Engineer: A tryptophan beside a cluster of hydrophobic side chains marks this site on a GHMP kinase N-terminal domain-containing protein from Flavobacteriales.

The target sequence: MVADAQYIHSPGKLMLTGEYFVLDGAKTLAVPTVLGQSFQCIEEQSTIPLLIWNAYHLEKLWLSFTVNYRTWEIIATNDIEATDFIVNTLKIIQKKSKTKLQENIQYSISTRLEFPSDYGLGSSSTLMTNLGKWANIDAFELNAQALGGSGYDIAVAICQKPIIYALKAQKPTYTEVQFSPTFRDEIIFIHLGKKQNSREGIKKYRTKEKSEKLILQINDLTEETLLCDDIATFSELMVQHENIVSHFLEIPTAKALLFPECPVFIKSLGAWGGDFVMSRKFNGYQDYFASKNITTILDWKTLIKG

The starting minibinder: MKTREEIRELVERHEDEISRLFNPALFEFLMRRFGSVSVDEDEIRRFFDEFGFDDFQLDFFLDLRDE

Modelled complex:
Amino acid sequence: MVADAQYIHSPGKLMLTGEYFVLDGAKTLAVPTVLGQSFQCIEEQSTIPLLIWNAYHLEKLWLSFTVNYRTWEIIATNDIEATDFIVNTLKIIQKKSKTKLQENIQYSISTRLEFPSDYGLGSSSTLMTNLGKWANIDAFELNAQALGGSGYDIAVAICQKPIIYALKAQKPTYTEVQFSPTFRDEIIFIHLGKKQNSREGIKKYRTKEKSEKLILQINDLTEETLLCDDIATFSELMVQHENIVSHFLEIPTAKALLFPECPVFIKSLGAWGGDFVMSRKFNGYQDYFASKNITTILDWKTLIKG
Amino acid sequence: MKTREEIRELVERHEDEISRLFNPALFEFLMRRFGSVSVDEDEIRRFFDEFGFDDFQLDFFLDLRDE
Repeated sequence: MVADAQYIHSPGKLMLTGEYFVLDGAKTLAVPTVLGQSFQCIEEQSTIPLLIWNAYHLEKLWLSFTVNYRTWEIIATNDIEATDFIVNTLKIIQKKSKTKLQENIQYSISTRLEFPSDYGLGSSSTLMTNLGKWANIDAFELNAQALGGSGYDIAVAICQKPIIYALKAQKPTYTEVQFSPTFRDEIIFIHLGKKQNSREGIKKYRTKEKSEKLILQINDLTEETLLCDDIATFSELMVQHENIVSHFLEIPTAKALLFPECPVFIKSLGAWGGDFVMSRKFNGYQDYFASKNITTILDWKTLIKG
Repeated sequence: MKTREEIRELVERHEDEISRLFNPALFEFLMRRFGSVSVDEDEIRRFFDEFGFDDFQLDFFLDLRDE
């Protein structure tokens, strides 16, 4: 019996600028995170074409199934809906890959998400990137067929570096950039943990016209942010970005709603009402955020790769 | 509860928006599985969180489910 083992890791991502307007072609600065997803596959010769899947969130097994990849019969599972999602992805892989799911091999796949799934760091896009690497297929093409979406998190996962991302004629384009500001040790990320009734942002965004002038304004902020090397200027840019989004959506800023006494900037990351906000350190910040029932504050060094 | 025909019509009405955030076939799959008003929103949020869909995708899905 011959067994092969393969280990793959992809980082997660954060979108620092361009939120919402990336959907209409604005430039986005996105960065990889230290934490992501690991993927391991053990291949064994077998006359039965089984694939065994075990997915972990941190140390907790949350999805386990066995499928026959010739007939696609699900032999065993602890979650049929999650299994169907992965099986649909595996079917796409079988059609595209020249090397995987083609012969009498038993596959034992283990994945591990290294952060809580509600962090929004891109667990599905890290999986698609890992699967693409594993099967020697284009991860962008796999993602487009399996999930859809903008693709920026695939680009971050592949590059493992900061990028400028934009949709041009609905096609992903991205450029690797250098973004390692000297003030990065002053930056913190606050996990809000709130998912309740956050639909208002996307609903407002969907119903409003996006002028070319507005998109260019966001592009300018993204480029100024990329080139910025002092915390005072960075803070002003983050406030400007937050205000543009607030005025466009007609929704108060996260600072106004959640952190009105905060003496420094608060910048929403991603969809408003969830995931993370970015801020900077100030005297007593740990106690301040604790008073707002915040339990997770991460430093740049802990969260951002590089 | 939406029928398959109602879901197809919903996808056709919003094709450009759906394609920006999802593969359309995946969106139809999710709508068949979670599109009933009887499905608890917290169950949908947990599923989307566990698979790493972002908040744009979740909020958009829920908005269209209620349509």

Analyst: All structures and binding outcomes here are computed predictions, not measurements. Changes are always to the binder, and the partners they touch belong to the target.

Engineer: Glutamate 17 forms a salt bridge with target Arg206, while aspartate 54 has no steady partner. Does changing glutamate 17 to glutamine and aspartate 54 to valine improve binding?

Analyst: No, the prediction is roughly neutral, so the start remains the working design. Gln17 hydrogen-bonds to Arg206, perhaps compensating for the salt bridge, and Val54 only grazes Asp153.

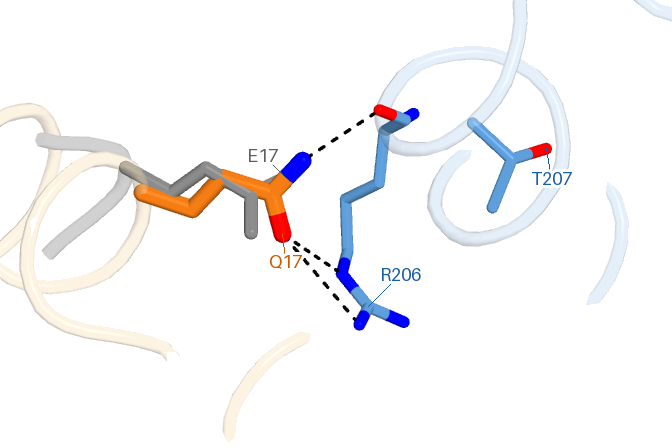
Glutamate 17 to glutamine near Arg206, with the old side chain gray, the new orange and target residues blue. These views use one predicted model apiece and draw its polar contacts as dashes; only those that persist from model to model count as bonds in the text.

Engineer: Phenylalanine 56 rests against Glu19, Tyr20, Gly270 and Ala271, leucine 62 meets Arg199, and phenylalanine 29 lacks steady contact. How does a mutant with phenylalanine 29 to tyrosine, phenylalanine 56 to serine and leucine 62 to glycine compare?

Analyst: It is predicted to bind worse and is dropped. No reliable pose emerges. Lost packing or a helix loosened by glycine could be responsible.

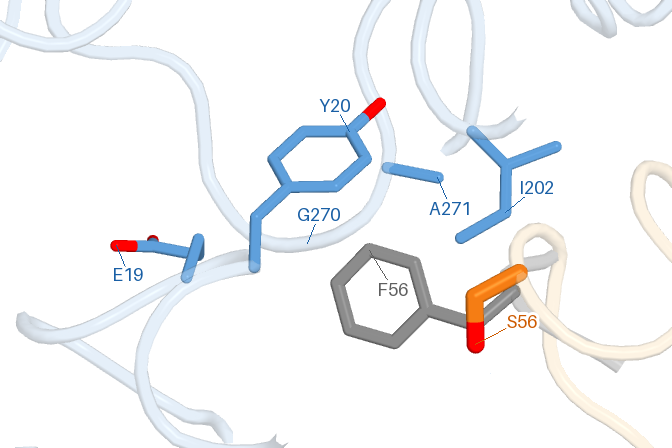
Phenylalanine 56 to serine, overlaid on the earlier pose near target Tyr20 and Ala271.

Engineer: The backbone of loop glycine 52 hydrogen-bonds to Ser123 and Ser124. Would glycine 52 to alanine leave binding unaffected?

Analyst: Yes, essentially, in the model. Ala52 fits against both serines and still bonds to Ser124, suggesting room for a methyl group. Glycine stays.

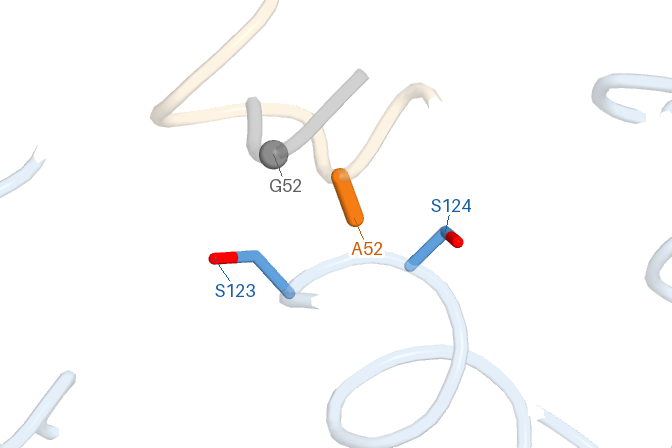
Glycine 52 to alanine beside target Ser123 and Ser124.

Engineer: Loop asparagine 23 bonds to the backbones of Gln145 and Leu147, and glutamate 50 touches His57 and Trp62. Is binding preserved, improved or reduced by asparagine 23 to tyrosine with glutamate 50 to isoleucine?

Analyst: Predicted binding is preserved, and neither is kept. Tyr23 loses those bonds and merely brushes that stretch, while Ile50 retains Trp62. The contacts don't explain why the losses cost so little.

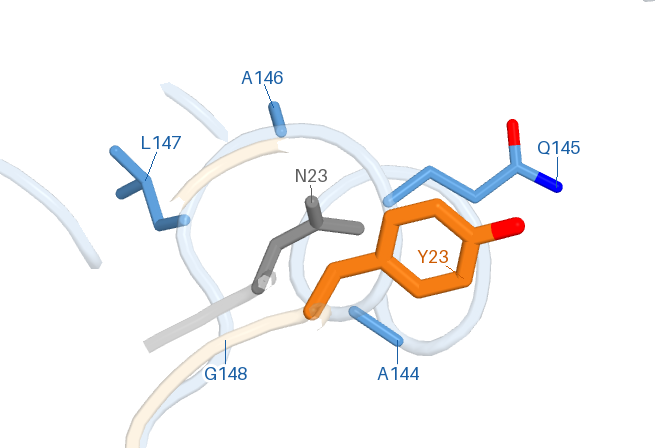
Asparagine 23 to tyrosine beside target Ala144 through Gly148.

Engineer: Arginine 45 sits near the similarly charged Arg199, and aspartate 59 bonds to Ser198 while touching Arg199 and Ile202. Does combining arginine 45 to histidine, aspartate 54 to leucine and aspartate 59 to asparagine tighten binding?

Analyst: No, modelled binding is about as tight, so the working design stands. The repulsion disappears, but so does the Ser198 bond, possibly an even trade. Leu54 only skims Lys13 and Tyr152.

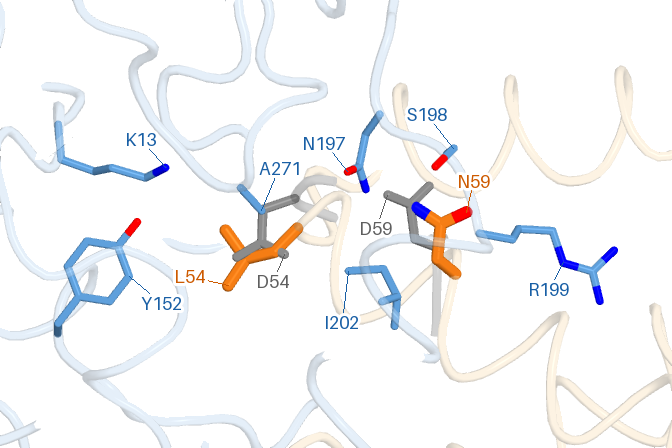
Aspartate 59 to asparagine and aspartate 54 to leucine, with target Lys13, Tyr152, Ser198 and Ile202.

Engineer: Back at the loop that bonds to Gln145 and Leu147, does asparagine 23 to serine enhance binding?

Analyst: Yes, predicted binding rises greatly, and this becomes the working design. Ser23 keeps the Leu147 contacts and bonds to the backbone of Ala146. Its short hydroxyl side chain probably suits a close approach to the target backbone. Binder Leu64 also gains contact with Arg206.

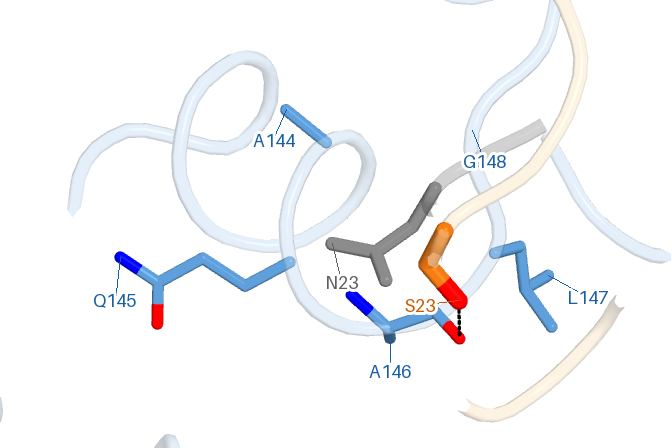
Asparagine 23 to serine beside target Gln145, Ala146 and Leu147.

Engineer: Arginine 20 pairs with Asp24 and bonds to Leu23's backbone, while glutamate 50 contacts His57. Does arginine 20 to lysine with glutamate 50 to alanine improve binding?

Analyst: Yes, the prediction improves, and both carry forward. Lys20 keeps the salt bridge. Ala50 keeps a backbone bond to His57 and touches Trp62, whose ring may prefer a small nonpolar neighbor, though neither change is isolated.

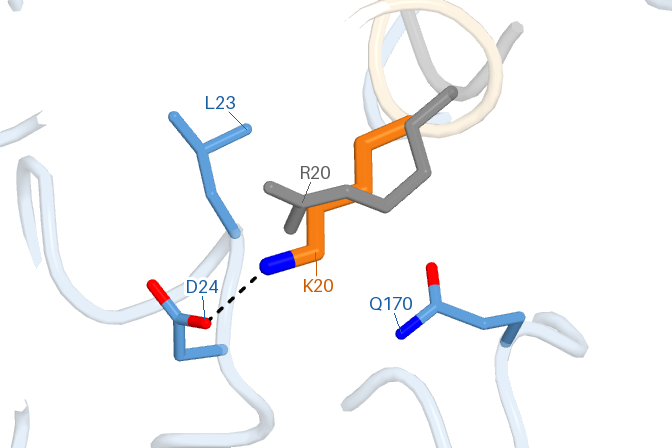
Arginine 20 to lysine near target Leu23 and Asp24.

Engineer: Glutamate 17 pairs with Arg206, leucine 62 contacts Arg199, and aspartate 63 pairs with Lys203 and Arg206. How does binding compare after glutamate 17 to asparagine, leucine 62 to isoleucine and aspartate 63 to leucine?

Analyst: Computed binding is comparable, and none is kept. The salt bridges vanish, but Asn17 and Ile62 still touch their partners, and Leu63 lies against Arg199, Ile202 and Lys203. Packing may substitute for charge pairing.

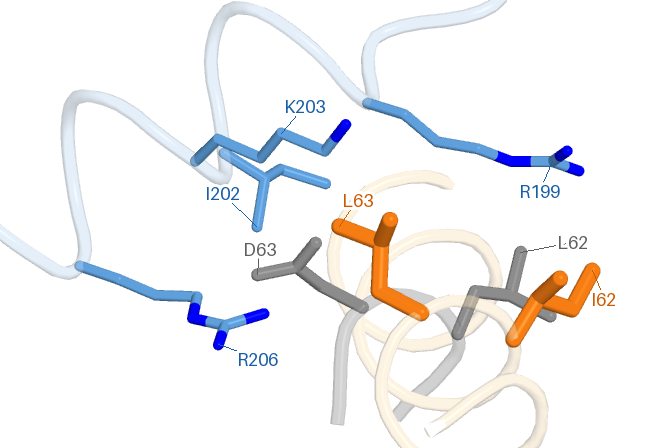
Aspartate 63 to leucine and leucine 62 to isoleucine, with target Arg199, Ile202, Lys203 and Arg206.

Engineer: Phenylalanine 51, in the third helix, nestles among Trp62, Ala82, Phe85 and Ile86. Arginine 32 has no steady partner. Would arginine 32 to asparagine with phenylalanine 51 to methionine leave binding unaffected?

Analyst: No, it is expected to rise, and both are kept. Met51 meets the same hydrophobic residues, perhaps fitting better through its flexibility. Asn32 stays off the target but could contribute indirectly.

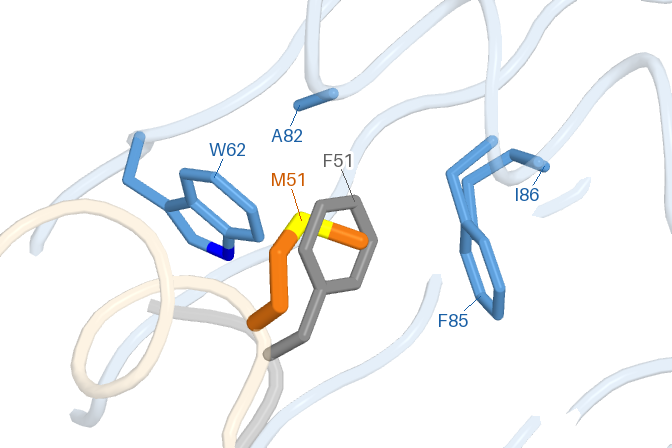
Phenylalanine 51 to methionine among target Trp62, Ala82, Phe85 and Ile86.

Engineer: Phenylalanine 47 touches Glu81 and Ala82, and phenylalanine 56 touches Tyr20, Gly270 and Ala271. Is binding preserved, improved or reduced by phenylalanine 47 to leucine with phenylalanine 56 to tyrosine?

Analyst: Greatly reduced in the prediction, so both are dropped. Leu47 keeps its partners and Tyr56 bonds to Tyr20's backbone, but binder Ser23 loses its Ala146 bond and Leu147 packing. The binder may sit differently.

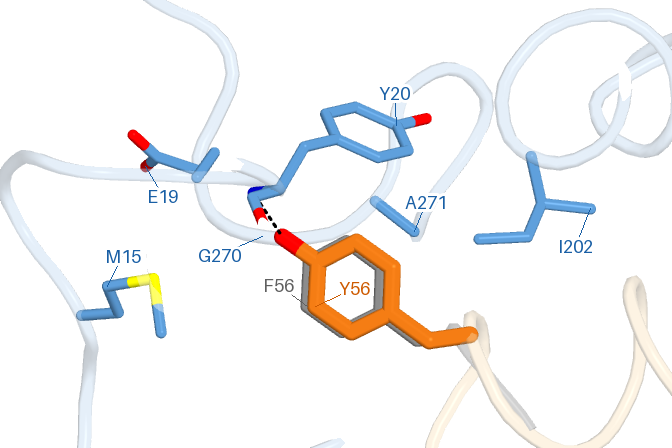
Phenylalanine 56 to tyrosine near target Tyr20 and Ala271.

Engineer: Lysine 20 pairs with Asp24, and methionine 51 occupies the Trp62 patch. Does a mutant with lysine 20 to asparagine and methionine 51 to histidine bind more tightly?

Analyst: No, it is predicted to bind far less tightly and is discarded. There is no trustworthy pose, but asparagine cannot form the salt bridge, and polar histidine probably suits the hydrophobic patch poorly.

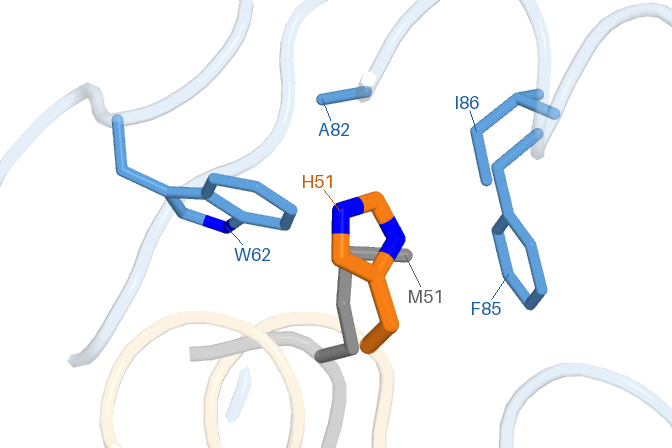
Methionine 51 to histidine with target Trp62, Ala82, Phe85 and Ile86.

Engineer: Leucine 26 lies against Phe85 and Leu147, and phenylalanine 47 against Glu81 and Ala82. Does leucine 26 to tyrosine with phenylalanine 47 to asparagine enhance binding?

Analyst: No, modelled binding falls sharply, and neither stays. Tyr26 keeps both partners, whereas Asn47 loses contact. Both mutants replacing binder Phe47 fare badly, suggesting its ring matters, although each carries another change.

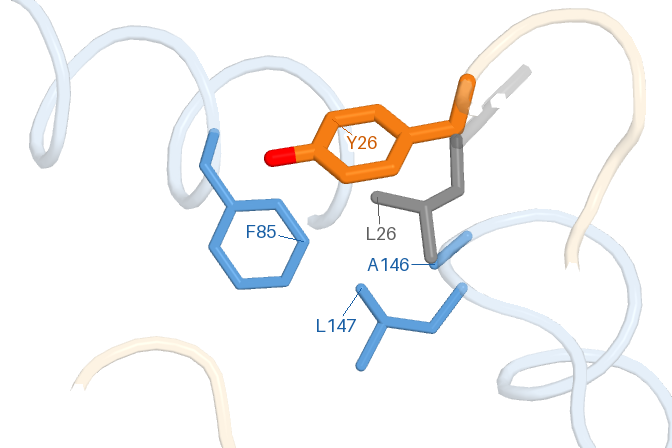
Leucine 26 to tyrosine near target Phe85 and Leu147.

Engineer: Serine 23 bonds along the backbone from Gln145 to Leu147, and phenylalanine 29 now touches Asp84 and Phe85. Would serine 23 to aspartate with phenylalanine 29 to aspartate leave binding unaffected?

Analyst: No, predicted binding drops steeply, so the working design stands. Asp23 loses the hydrogen bonds and Asp29 has no steady partner. A carboxylate cannot donate to backbone carbonyls, and target Asp84 may repel Asp29, so either could hurt.

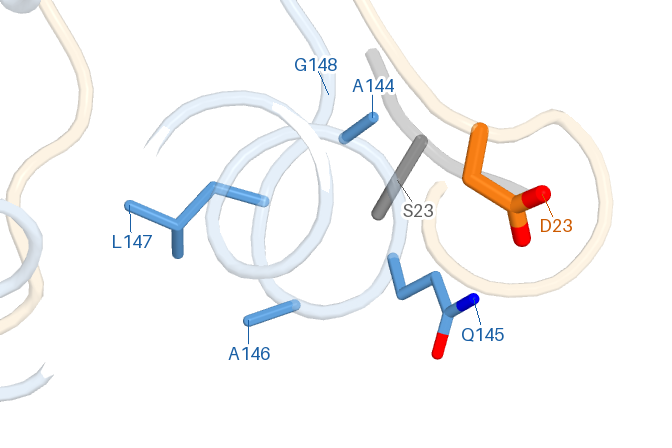
Serine 23 to aspartate beside target Ala144 through Gly148.

Engineer: Is binding preserved, improved or reduced by phenylalanine 56 to serine alone, removing the ring beside Tyr20, Gly270 and Ala271?

Analyst: Preserved in the model, and phenylalanine stays. Ser56 hydrogen-bonds to Glu19, perhaps offsetting lost packing. The earlier loss involving this serine may therefore stem from its companion changes, though the background differs.

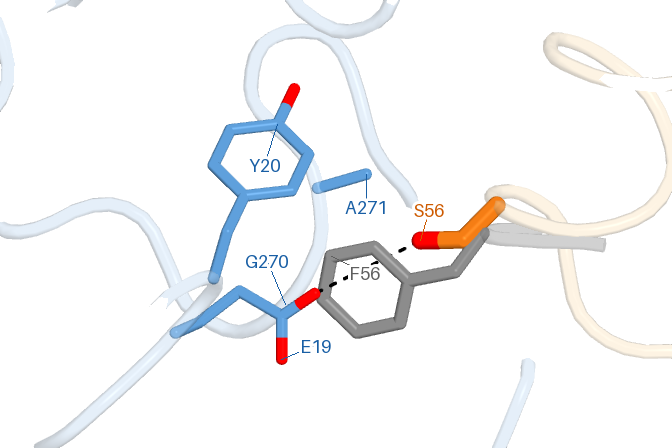
Phenylalanine 56 to serine near target Glu19 and Tyr20.

Engineer: Leucine 21 touches Leu23 and shares a backbone bond with Gly149, while aspartate 40 and glutamate 43 lack steady partners. Does combining leucine 21 to valine, aspartate 40 to serine and glutamate 43 to arginine tighten binding?

Analyst: Yes, predicted binding is tighter, and all three are kept. Val21 retains the backbone bond, Ser40 stays off the target, and Arg43 forms a salt bridge with Glu81. That charge reversal plausibly helps, but it isn't isolated.

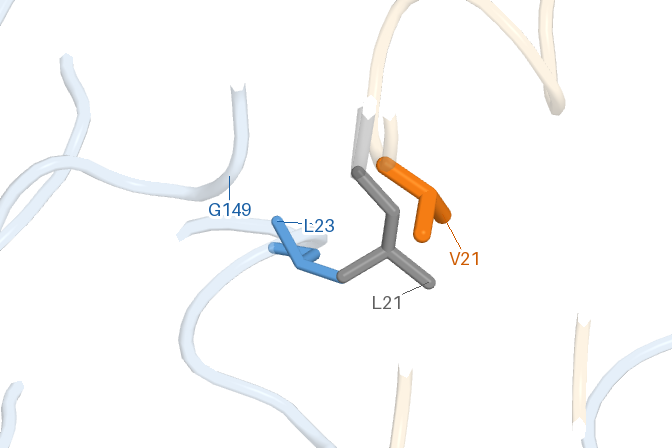
Leucine 21 to valine near target Leu23 and Gly149.

Engineer: Which design is best overall?

Analyst: This last mutant, predicted to bind far better than the start, with a confidently modelled interface: MKTREEIRELVERHEDEISKVFSPALFEFLMNRFGSVSVSEDRIRRFFDAMGFDDFQLDFFLDLRDE

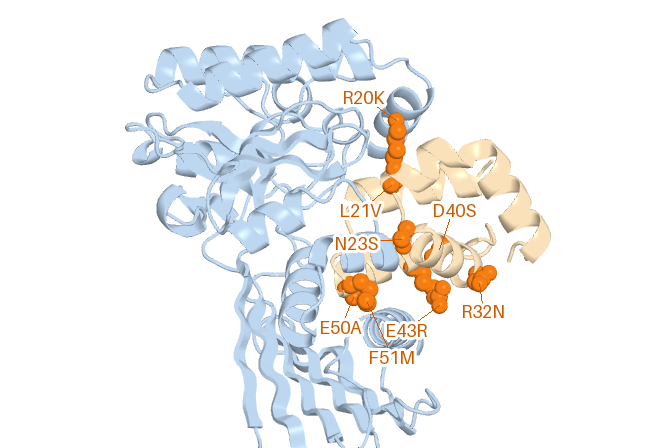
The final complex, with the target pale blue, the binder pale orange and side chains differing from the start as orange spheres.

Engineer: What does this target want from a binder?

Analyst: The predictions most clearly favor serine at binder position 23, a small hydrogen-bond donor against target Gln145 to Leu147. They also favor a nonpolar binder face of Leu26, Phe29, Phe47, Ala50 and Met51 around target Trp62, Ala82 and Phe85.

Improved designs carry positive side chains at binder positions 20 and 43, near target Asp24 and Glu81, although the Lys20 salt bridge is absent from the final model. Binder acids face target Arg199, Lys203 and Arg206, but those at 17 and 63 appear replaceable, and position 56 accepts serine. The predictions disfavor aspartates at binder positions 23 and 29, losing Phe47, and histidine at 51, with the caution that each comes from combined changes.